# Designing a minibinder against a bacterial Rieske domain

Target, a bacterial Rieske domain-containing protein: MNVQFLKRNIFQRIFGISATSKPVNPDCWTYSDGKVIIDLKKTPELEKPGGAIRLEGGNLTERLLVVFAEDKKYHVFKNRCTHMGHRRLDPVPGTNTVQCCSVNKSTYDFEGKKVYGPAPEPVVTYPVSVEGDNLISTIKIKM

Starting binder, 74 residues: EDYLIKYLEKGEISLDDIIYALVGDPEDEEDYPFSFKERIKEAKKILRKYEYRLENNPKLSKESKKILKAFLAL

The predicted pose of the binder on its target:
């Protein structure tokens, strides 16, 4: 796999500043019973390939990254690089990878497998389905 | 702290890990008693104590030395 790096200045890398923002419409998503539901009609960032959002806060106990890729598929990641510091990930345009925003640049494919960098383990991915205008991802499986 | 510098020199952690430990996440301002700018200033003060030792360590990568120099010049 040919790894490409997001172009970020050294201070964005040093401080781990994510290139991906939270949704402009914070009511576009909910979390309950281990599932995230995103109303795609309220989520303009996911309307075109290359778009992404971060989901954080509320009842959600972890950070999530949602990517709409060039393959016109949605991908959901635990937004936590496995390298020490556990910084956020960003999609790399023109590739099927997400990449740690820090200087380590650990890079993962959409199955969560590390393809570059010092991170010791794969990143967690979550299953995704689309039902009508709703994107649904199961974050926790009830036992 | 001095043990973090030893871990860096052993290759067990990276320089950006130390900077993160000293400064924290800029999005978590409300969890810190000091502003992001003040946390950077204190981190620079700490790292300057070790500047000569780190710049002259042949085991430290060229990229790590560049990161150190860039951060201290901030």
């Amino acid at each position: 796999m040919n790894v490409q790096f997001l172009k970020r200045n050294i201070f964005q890398r040093i401080f781990g500043i994510s290139a991906t923002s939270k949704p402009v419409n914070p009511d576009c998503w909910t979390y309950s019973d281990g599932k995230v539901i995103i109303d795609l009609k309220k989520t303009p960032e996911l309307e075109k390939p290359g778009g992404a959002i971060r989901l954080e806060g509320g009842n959600l106990t972890e950070r999530l990254l949602v990517v709409f890729a060039e393959d016109k598929k949605y991908h959901v990641f635990k937004n936590r690089c496995t390298h020490m510091g556990h910084r956020r990930l960003d999609p790399v345009p023109g590739t099927n990878t997400v990449q740690c925003c820090s200087v380590n640049k650990s890079t993962y494919d959409f199955e969560g497998k590390k393809v570059y960098g010092p991170a010791p383990e794969p990143v967690v991915t979550y299953p995704v389905s689309v039902e009508g205008d709703n994107l649904i991802s199961t974050i926790k499986i009830k036992m | 702290e001095d043990y973090l510098i030893k871990y860096l020199e052993k290759g067990e952690i990276s320089l950006d890990d130390i900077i993160y430990a000293l400064v924290g996440d800029p999005e978590d301002e409300e969890d810190y008693p000091f502003s992001f700018k003040e946390r950077i200033k204190e981190a620079k003060k700490i790292l300057r104590k070790y500047e000569y030792r780190l710049e002259n360590n042949p085991k430290l990568s060229k990229e790590s030395k560049k990161i150190l120099k860039a951060f201290l010049a901030l």

The target site combines a hydrophobic helical patch (Ile10, Phe11, Ile14, Phe15) with loops carrying His83, Met84, Gly85, Arg87, Arg88, Val103 and Asn104. Arg54 lies on a strand.

Each candidate makes several swaps in the binder, starting from the best design so far, called the parent. All structures and all gains or losses in binding are computed, and no experiment has checked them.

## Helix 4 and the hydrophobic patch

What follows from Ile13 to Leu, Val23 to Thr, Ile67 to Gln and Phe71 to Leu?

Result: The modelled interaction gets weaker, and the binder cannot be placed reliably. In the parent, Ile67 rests against target Ile14 and Val103, and Phe71 against target Phe15. A polar amide and a smaller side chain may cover this greasy surface less well.

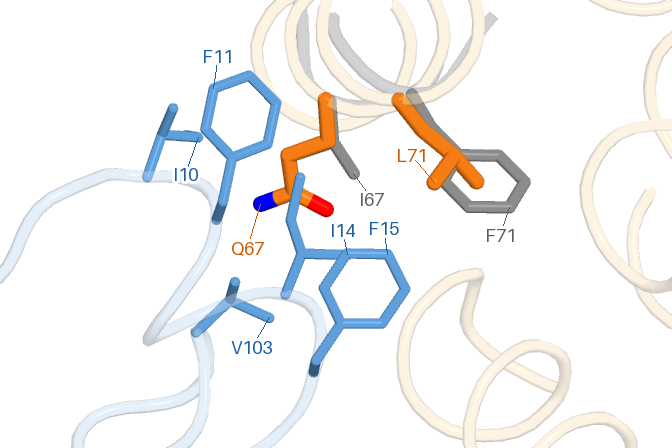
Ile67 to Gln and Phe71 to Leu near target Ile14, Phe15 and Val103, with old side chains gray, new ones orange and target residues blue. Each close-up shows one of several predicted models, with close polar atoms joined by dashes; the text follows the consensus of the predictions, so the two can differ.

How about Tyr7 to Lys, Ser14 to Ala, Glu63 to Gln and Ile67 to Val?

Result: The modelled interaction strengthens, and this candidate becomes the parent. Gln63 settles against target Val103, which Glu63 only grazed, perhaps because a neutral side chain suits a nonpolar neighbour. Val67 keeps target Ile14, and binder Asp17 gains a hydrogen bond to target His83. Lys7 and Ala14 make no lasting contact. No single swap can be credited.

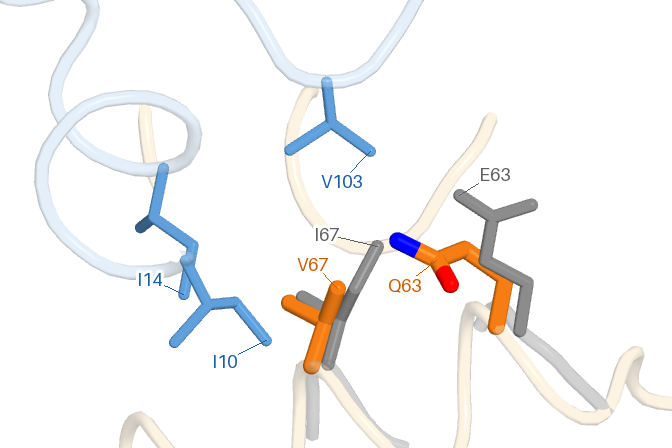
Ile67 to Val and Glu63 to Gln beside target Ile10, Ile14 and Val103.

## Helix 2 and the surrounding contacts

What comes of Asp16 to Tyr, Asp17 to Glu, Ile19 to Phe and Tyr20 to Asp?

Result: The modelled interaction is far weaker, with no dependable pose. Tyr20 lay against target Gly85 and Arg87, a surface that a short aspartate probably cannot cover. Lengthening Asp17 may also disturb its bond to target His83.

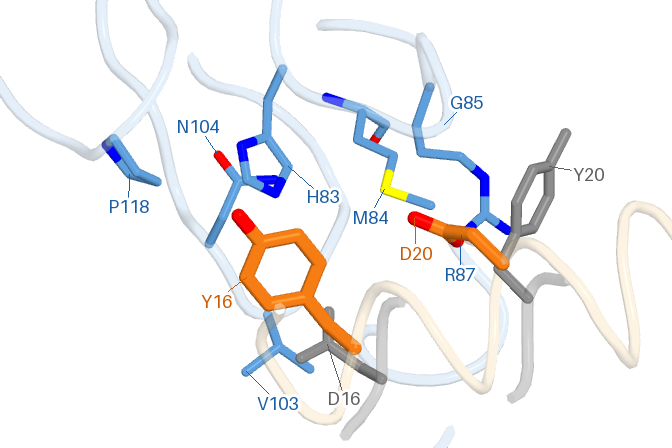
Tyr20 to Asp and Asp16 to Tyr, overlaid on the parent's pose, near target Gly85, Arg87 and Val103.

And Ile19 to Tyr, Tyr20 to Met, Ile40 to Asn and Leu74 to Asp?

Result: Predicted binding drops sharply, and the placement is uncertain. Ile19, Ile40 and Leu74 together covered target Ile14, Phe15 and Phe11. Burying polar groups there is probably costly, and Met20 lacks tyrosine's flat ring.

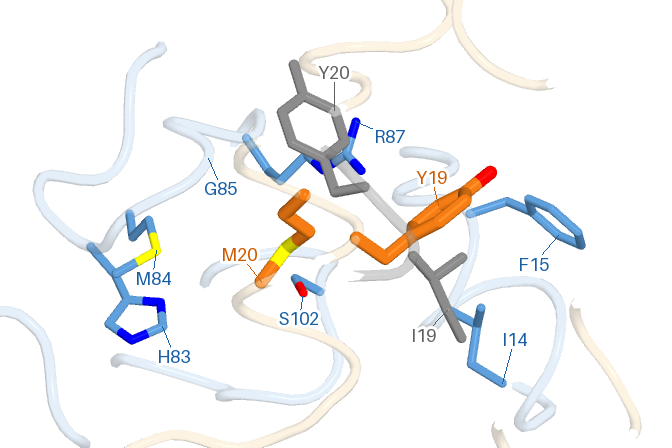
Tyr20 to Met and Ile19 to Tyr near target Ile14, Phe15, Gly85 and Arg87.

What do Asp16 to Ser and Val67 to Ala do?

Result: They leave the modelled interaction much weaker, without a trustworthy pose. Asp16 touched target Val103, and Val67 target Ile14. Alanine may be too small to fill the space at Ile14, but the pair is not tested separately.

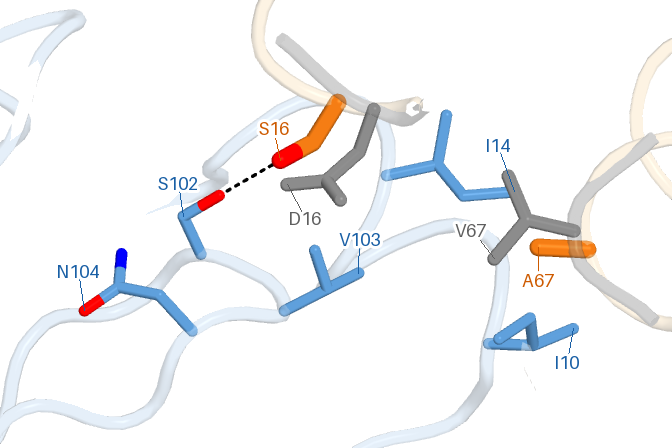
Asp16 to Ser and Val67 to Ala near target Ile14 and Val103.

## The acidic loop and its neighbours

How does the binder fare with Glu27 to Asp, Phe36 to Tyr, Gln63 to Ile and Lys66 to Arg?

Result: The modelled interaction weakens. Asp27 loses the salt bridges Glu27 made with target Arg54 and Arg88, yet stays near the like charge of target Glu56. It seems too short to reach the arginines. Tyr36 only brushes target Phe15, while Ile63 and Arg66 keep their predecessors' contacts. Binder Asp16 gains a salt bridge to target Arg87, but Asp17 slips off target Met84.

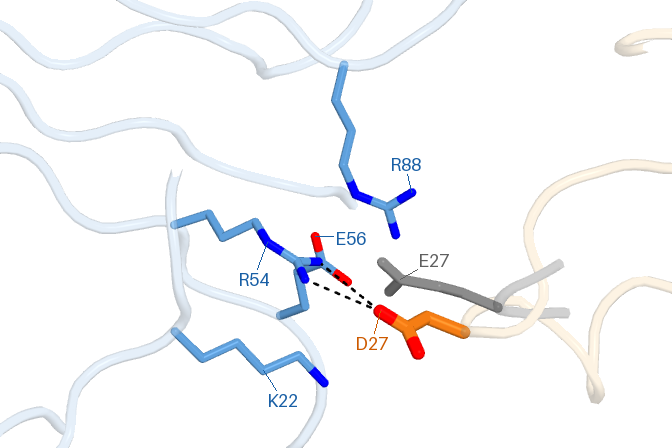
Glu27 to Asp among target Lys22, Arg54, Glu56 and Arg88.

What about Asp16 to Ser, Glu30 to Asp, Lys66 to Leu and Leu74 to Gln?

Result: A large fall in predicted binding follows, and no pose is convincing. Lys66 leaned on target Ile10, and Leu74 on target Phe11 and Phe15. Polar glutamine beside those rings is one plausible cause. Glu30 had no stable contact to lose.

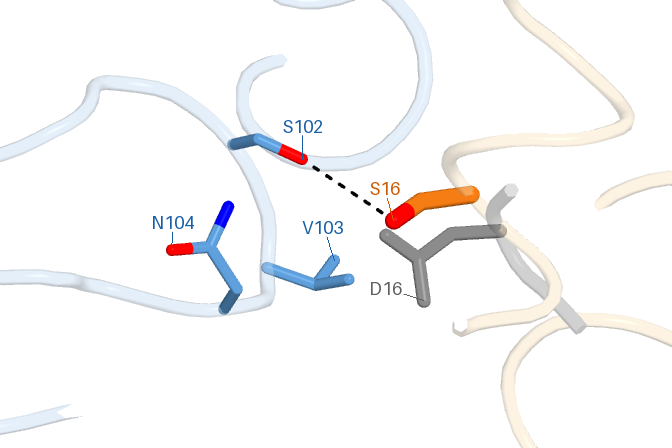
Asp16 to Ser beside target Ser102, Val103 and Asn104.

What happens with Asp17 to Glu, Tyr20 to Ser, Asp25 to Glu and Leu74 to Met?

Result: The modelled interaction gets much weaker, and the docking is unreliable. Serine removes the ring that met target Gly85 and Arg87. The acids keep their charge, but extra length may misalign them with target His83 and Arg88.

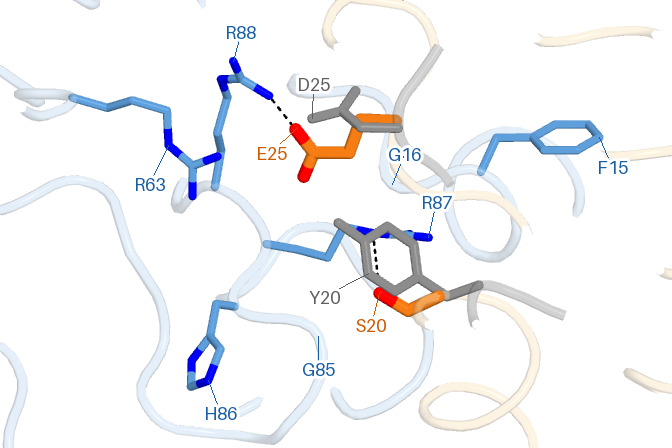
Asp25 to Glu and Tyr20 to Ser near target Gly85, Arg87 and Arg88.

Where do Tyr20 to Glu, Asp25 to Glu, Phe71 to Pro and Leu74 to Glu lead?

Result: They lead to a far weaker modelled interaction with no clear pose. Proline removes a ring from target Phe15 and may distort helix 4, while Glu74 brings charge to the hydrophobic patch.

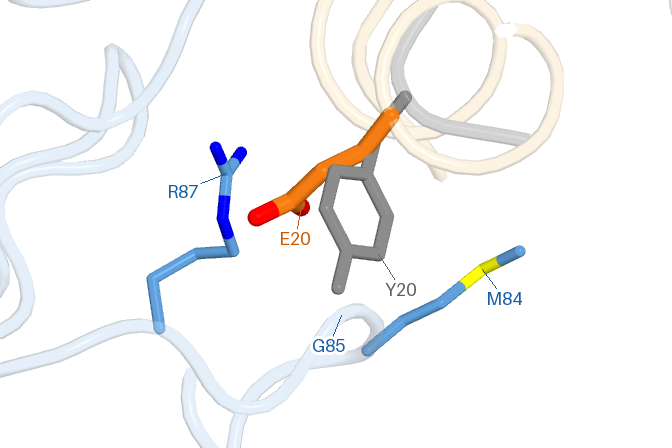
Tyr20 to Glu, overlaid on the parent's pose, near target Met84, Gly85 and Arg87.

## Helix 3 and the contacts with target Arg87

What is the effect of Asp28 to Glu and Phe36 to Arg?

Result: The modelled interaction gets stronger, and both swaps carry forward. Glu28 just reaches target Arg63, and Arg36 touches target Phe15 more lightly than Phe36 did. Elsewhere, binder Asp16 and Asp17 form salt bridges with target Arg87, and Tyr20 extends onto target Phe15. The gain may therefore be indirect, through a better seating of helix 2.

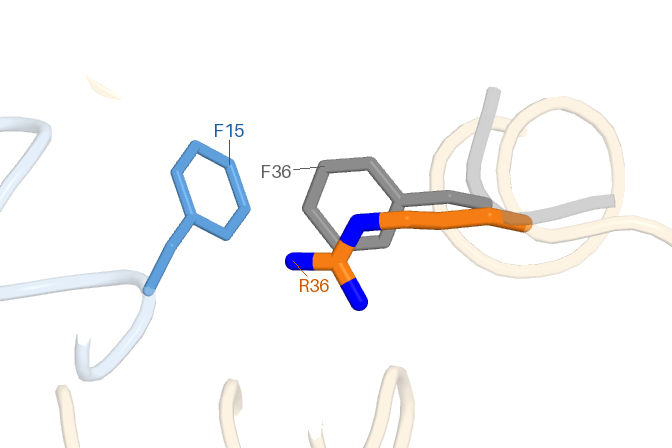
Phe36 to Arg beside target Phe15.

How do Asp16 to Phe, Asp17 to Leu, Tyr20 to Ser and Glu27 to Trp turn out?

Result: Predicted binding is far weaker, and the binder's position is in doubt. The swaps remove the acids paired with target Arg87, Arg54 and Arg88, along with the tyrosine ring. Hydrophobic replacements cannot form those salt bridges.

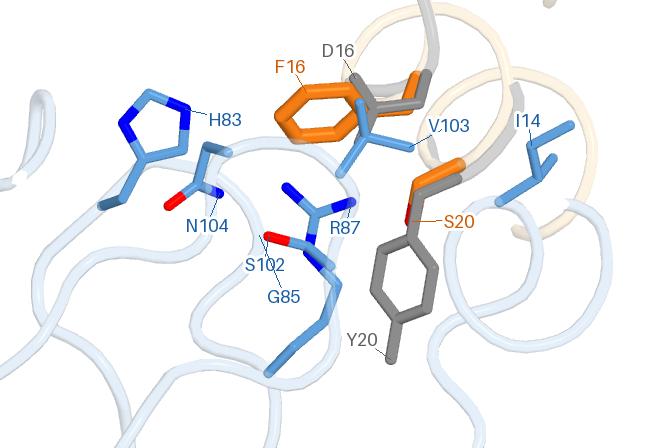
Tyr20 to Ser and Asp16 to Phe, overlaid on the parent's pose, near target Gly85, Arg87 and Val103.

What about Glu9 to Leu, Ile13 to Met, Asp16 to Ser and Asp31 to Lys?

Result: A stronger modelled interaction makes this the new parent. Met13 keeps the contact with target Met84, while Leu9 and Lys31 have no regular partner. Ser16 stays against target Val103 but gives up the hydrogen bond to its backbone and the salt bridge to target Arg87. Binder Asp17 adds a hydrogen bond to target Asn104. Ser16 also appeared in much weaker candidates, so their losses may reflect the accompanying swaps or the different parent.

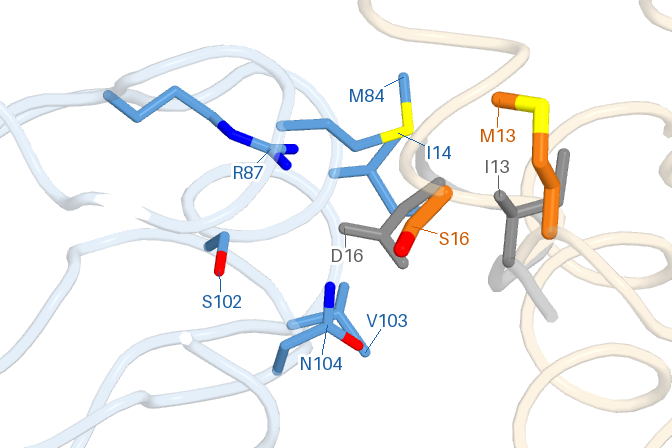
Asp16 to Ser and Ile13 to Met near target Met84, Arg87, Val103 and Asn104.

What results from Glu27 to Arg, Ile40 to Asn, Lys66 to Glu and Leu74 to Lys?

Result: The modelled interaction weakens greatly, leaving no credible pose. Arg27 would put positive charge by target Arg54 and Arg88, where Glu27 made salt bridges. Asn40 and Lys74 also replace hydrophobic cover on target Phe15.

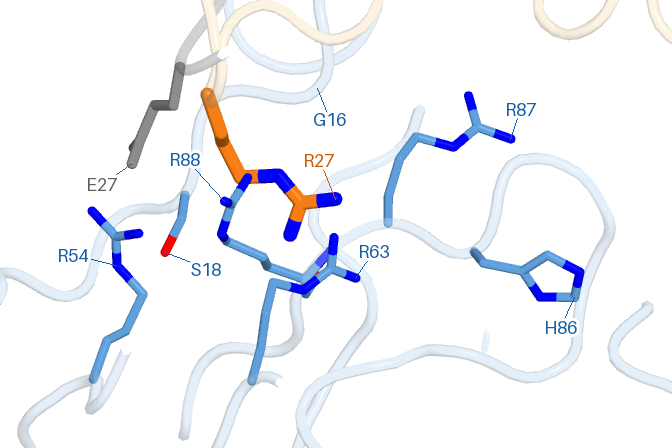
Glu27 to Arg, overlaid on the parent's pose, near target Arg54, Arg63 and Arg88.

And Ser16 to Asn, Asp17 to Phe, Arg36 to Lys and Val67 to Trp?

Result: Predicted binding falls a long way, and the pose is unresolved. Phenylalanine cannot reproduce Asp17's polar links to target His83, Arg87 and Asn104. Tryptophan may be too bulky where Val67 met target Ile14 and Val103.

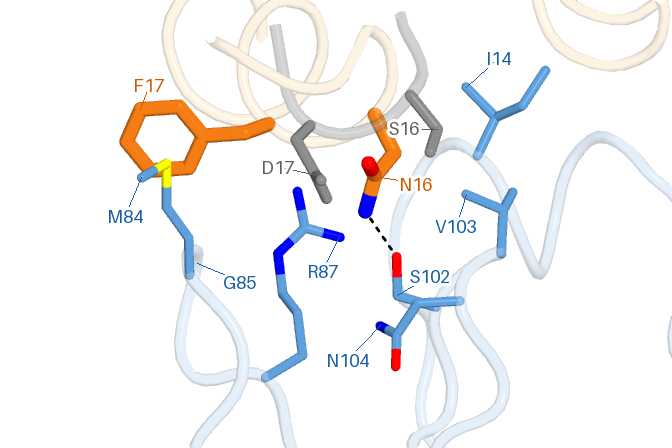
Asp17 to Phe and Ser16 to Asn near target Met84, Arg87, Val103 and Asn104.

## Across the binder's helices and loops

What do Leu15 to Val and Glu42 to Arg bring?

Result: The modelled interaction is essentially unchanged, so the parent stays. Neither position holds a contact with the target, before or after. Binder Asp17 loses its bond to target Asn104, and Ala70 its contact with target Ile10, at no evident cost.

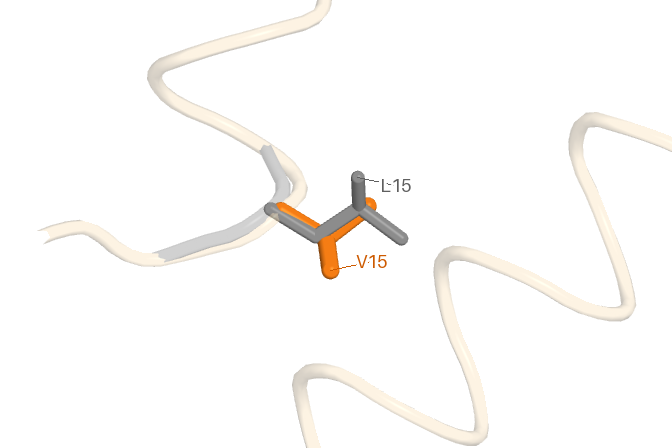
Leu15 to Val, with no target residue near enough to draw.

What follows from Tyr20 to Asp, Asp25 to Pro, Glu27 to Asp and Gln63 to Leu?

Result: The modelled interaction is much weaker, and the binder shifts position. Asp20 forms a salt bridge with target Arg87, but Asp17 loses its own, and Tyr20's contacts with target Phe15, Gly16 and Gly85 vanish. Pro25 and Asp27 make none of the loop's former salt bridges, and Leu63 leaves target Val103. The new contacts apparently cannot repay these losses.

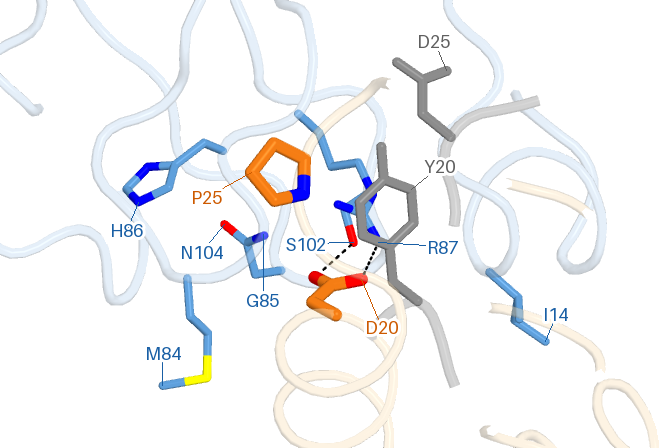
Tyr20 to Asp and Asp25 to Pro near target Met84, Gly85 and Arg87.

How about Leu22 to Met and Arg53 to Glu?

Result: Predicted binding stays about level, and the parent is kept. Neither position engages the target. Binder Asp17 again lets go of target Asn104, suggesting that this bond matters little.

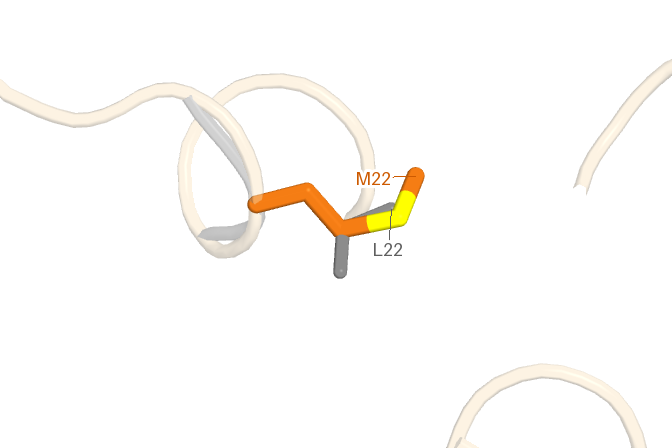
Leu22 to Met, with no target residue within drawing range.

What comes of Glu27 to Pro, Arg36 to Val, Gln63 to Glu and Phe71 to Tyr?

Result: The modelled interaction gets far weaker, with no well-defined placement. Proline cannot pair with target Arg54 or Arg88. Glu63 returns a charge to the position beside target Val103, and Tyr71 adds a hydroxyl where Phe71 met target Phe15.

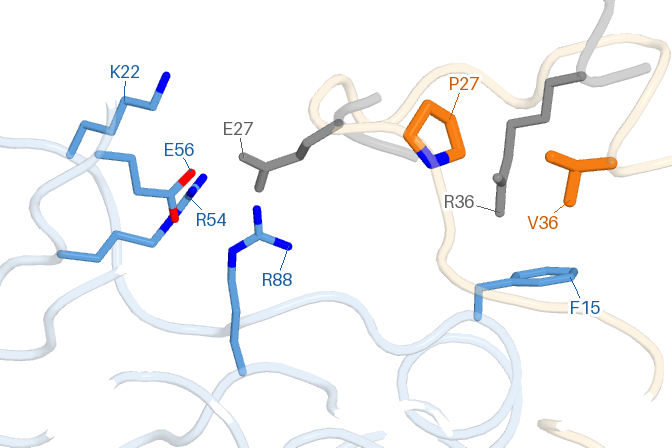
Glu27 to Pro and Arg36 to Val near target Phe15, Arg54 and Arg88.

What happens with Ser16 to Asp, Tyr20 to Ala, Ala70 to Leu and Leu74 to Phe?

Result: The modelled interaction weakens sharply. Asp16 and Phe74 retain their predecessors' contacts, and Leu70 even adds target Ile14. Ala20, however, only skims target Arg87 and loses target Phe15, Gly16 and Gly85, making the missing ring the likeliest cause.

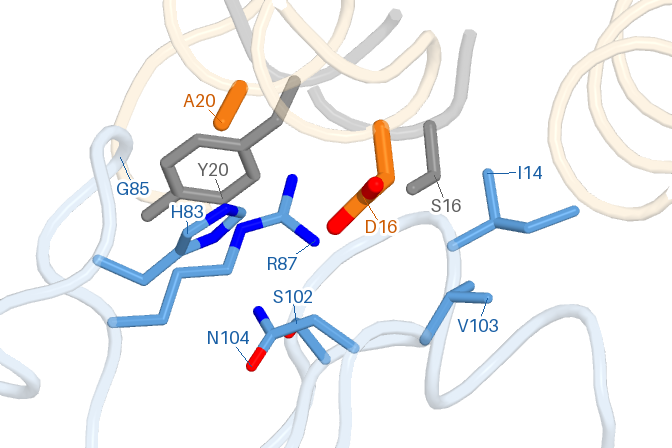
Ser16 to Asp and Tyr20 to Ala near target Gly85, Arg87 and Val103.

## The whole interface

The best design is the parent that introduced Leu9, Met13, Ser16 and Lys31. It inherits Lys7, Ala14, Glu28, Arg36, Gln63 and Val67. Its modelled interaction is far stronger than the starting binder's, and its interface is predicted with confidence.

Final binder: EDYLIKKLLKGEMALSDIIYALVGDPEEEEKYPFSRKERIKEAKKILRKYEYRLENNPKLSKQSKKVLKAFLAL

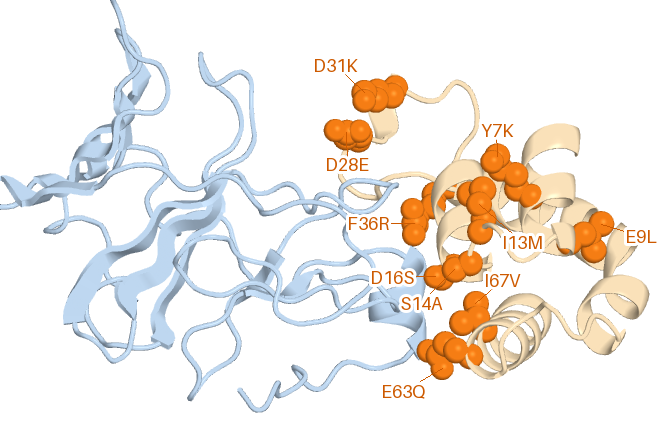
The final complex, with the target pale blue, the binder pale orange and side chains that differ from the start as orange spheres.

What does this target want from a binder? Swaps always came in groups, so each preference is an inference. The predictions favor an aromatic ring at binder position 20, where tyrosine spans target Phe15, Gly16, Gly85 and Arg87. They also favor acids of particular lengths: Asp17 for target His83 and Arg87, Asp25 for target Arg88, and Glu27 for target Arg54 and Arg88. Every candidate that replaced any of these residues had a weaker modelled interaction.

Over the target's helical patch, the predictions favor hydrophobic cover from binder Ile19, Val23, Ile40, Val67, Ala70, Phe71 and Leu74. Binder Met13 suits target Met84, and neutral Ser16 and Gln63 fit beside target Val103. Binder positions 15, 22, 42 and 53 tolerate the swaps tried.

The predictions argue against removing the Tyr20 ring, resizing or reversing those acids, making position 67 very small or very large, and putting polar or charged side chains at positions 40, 67 or 74.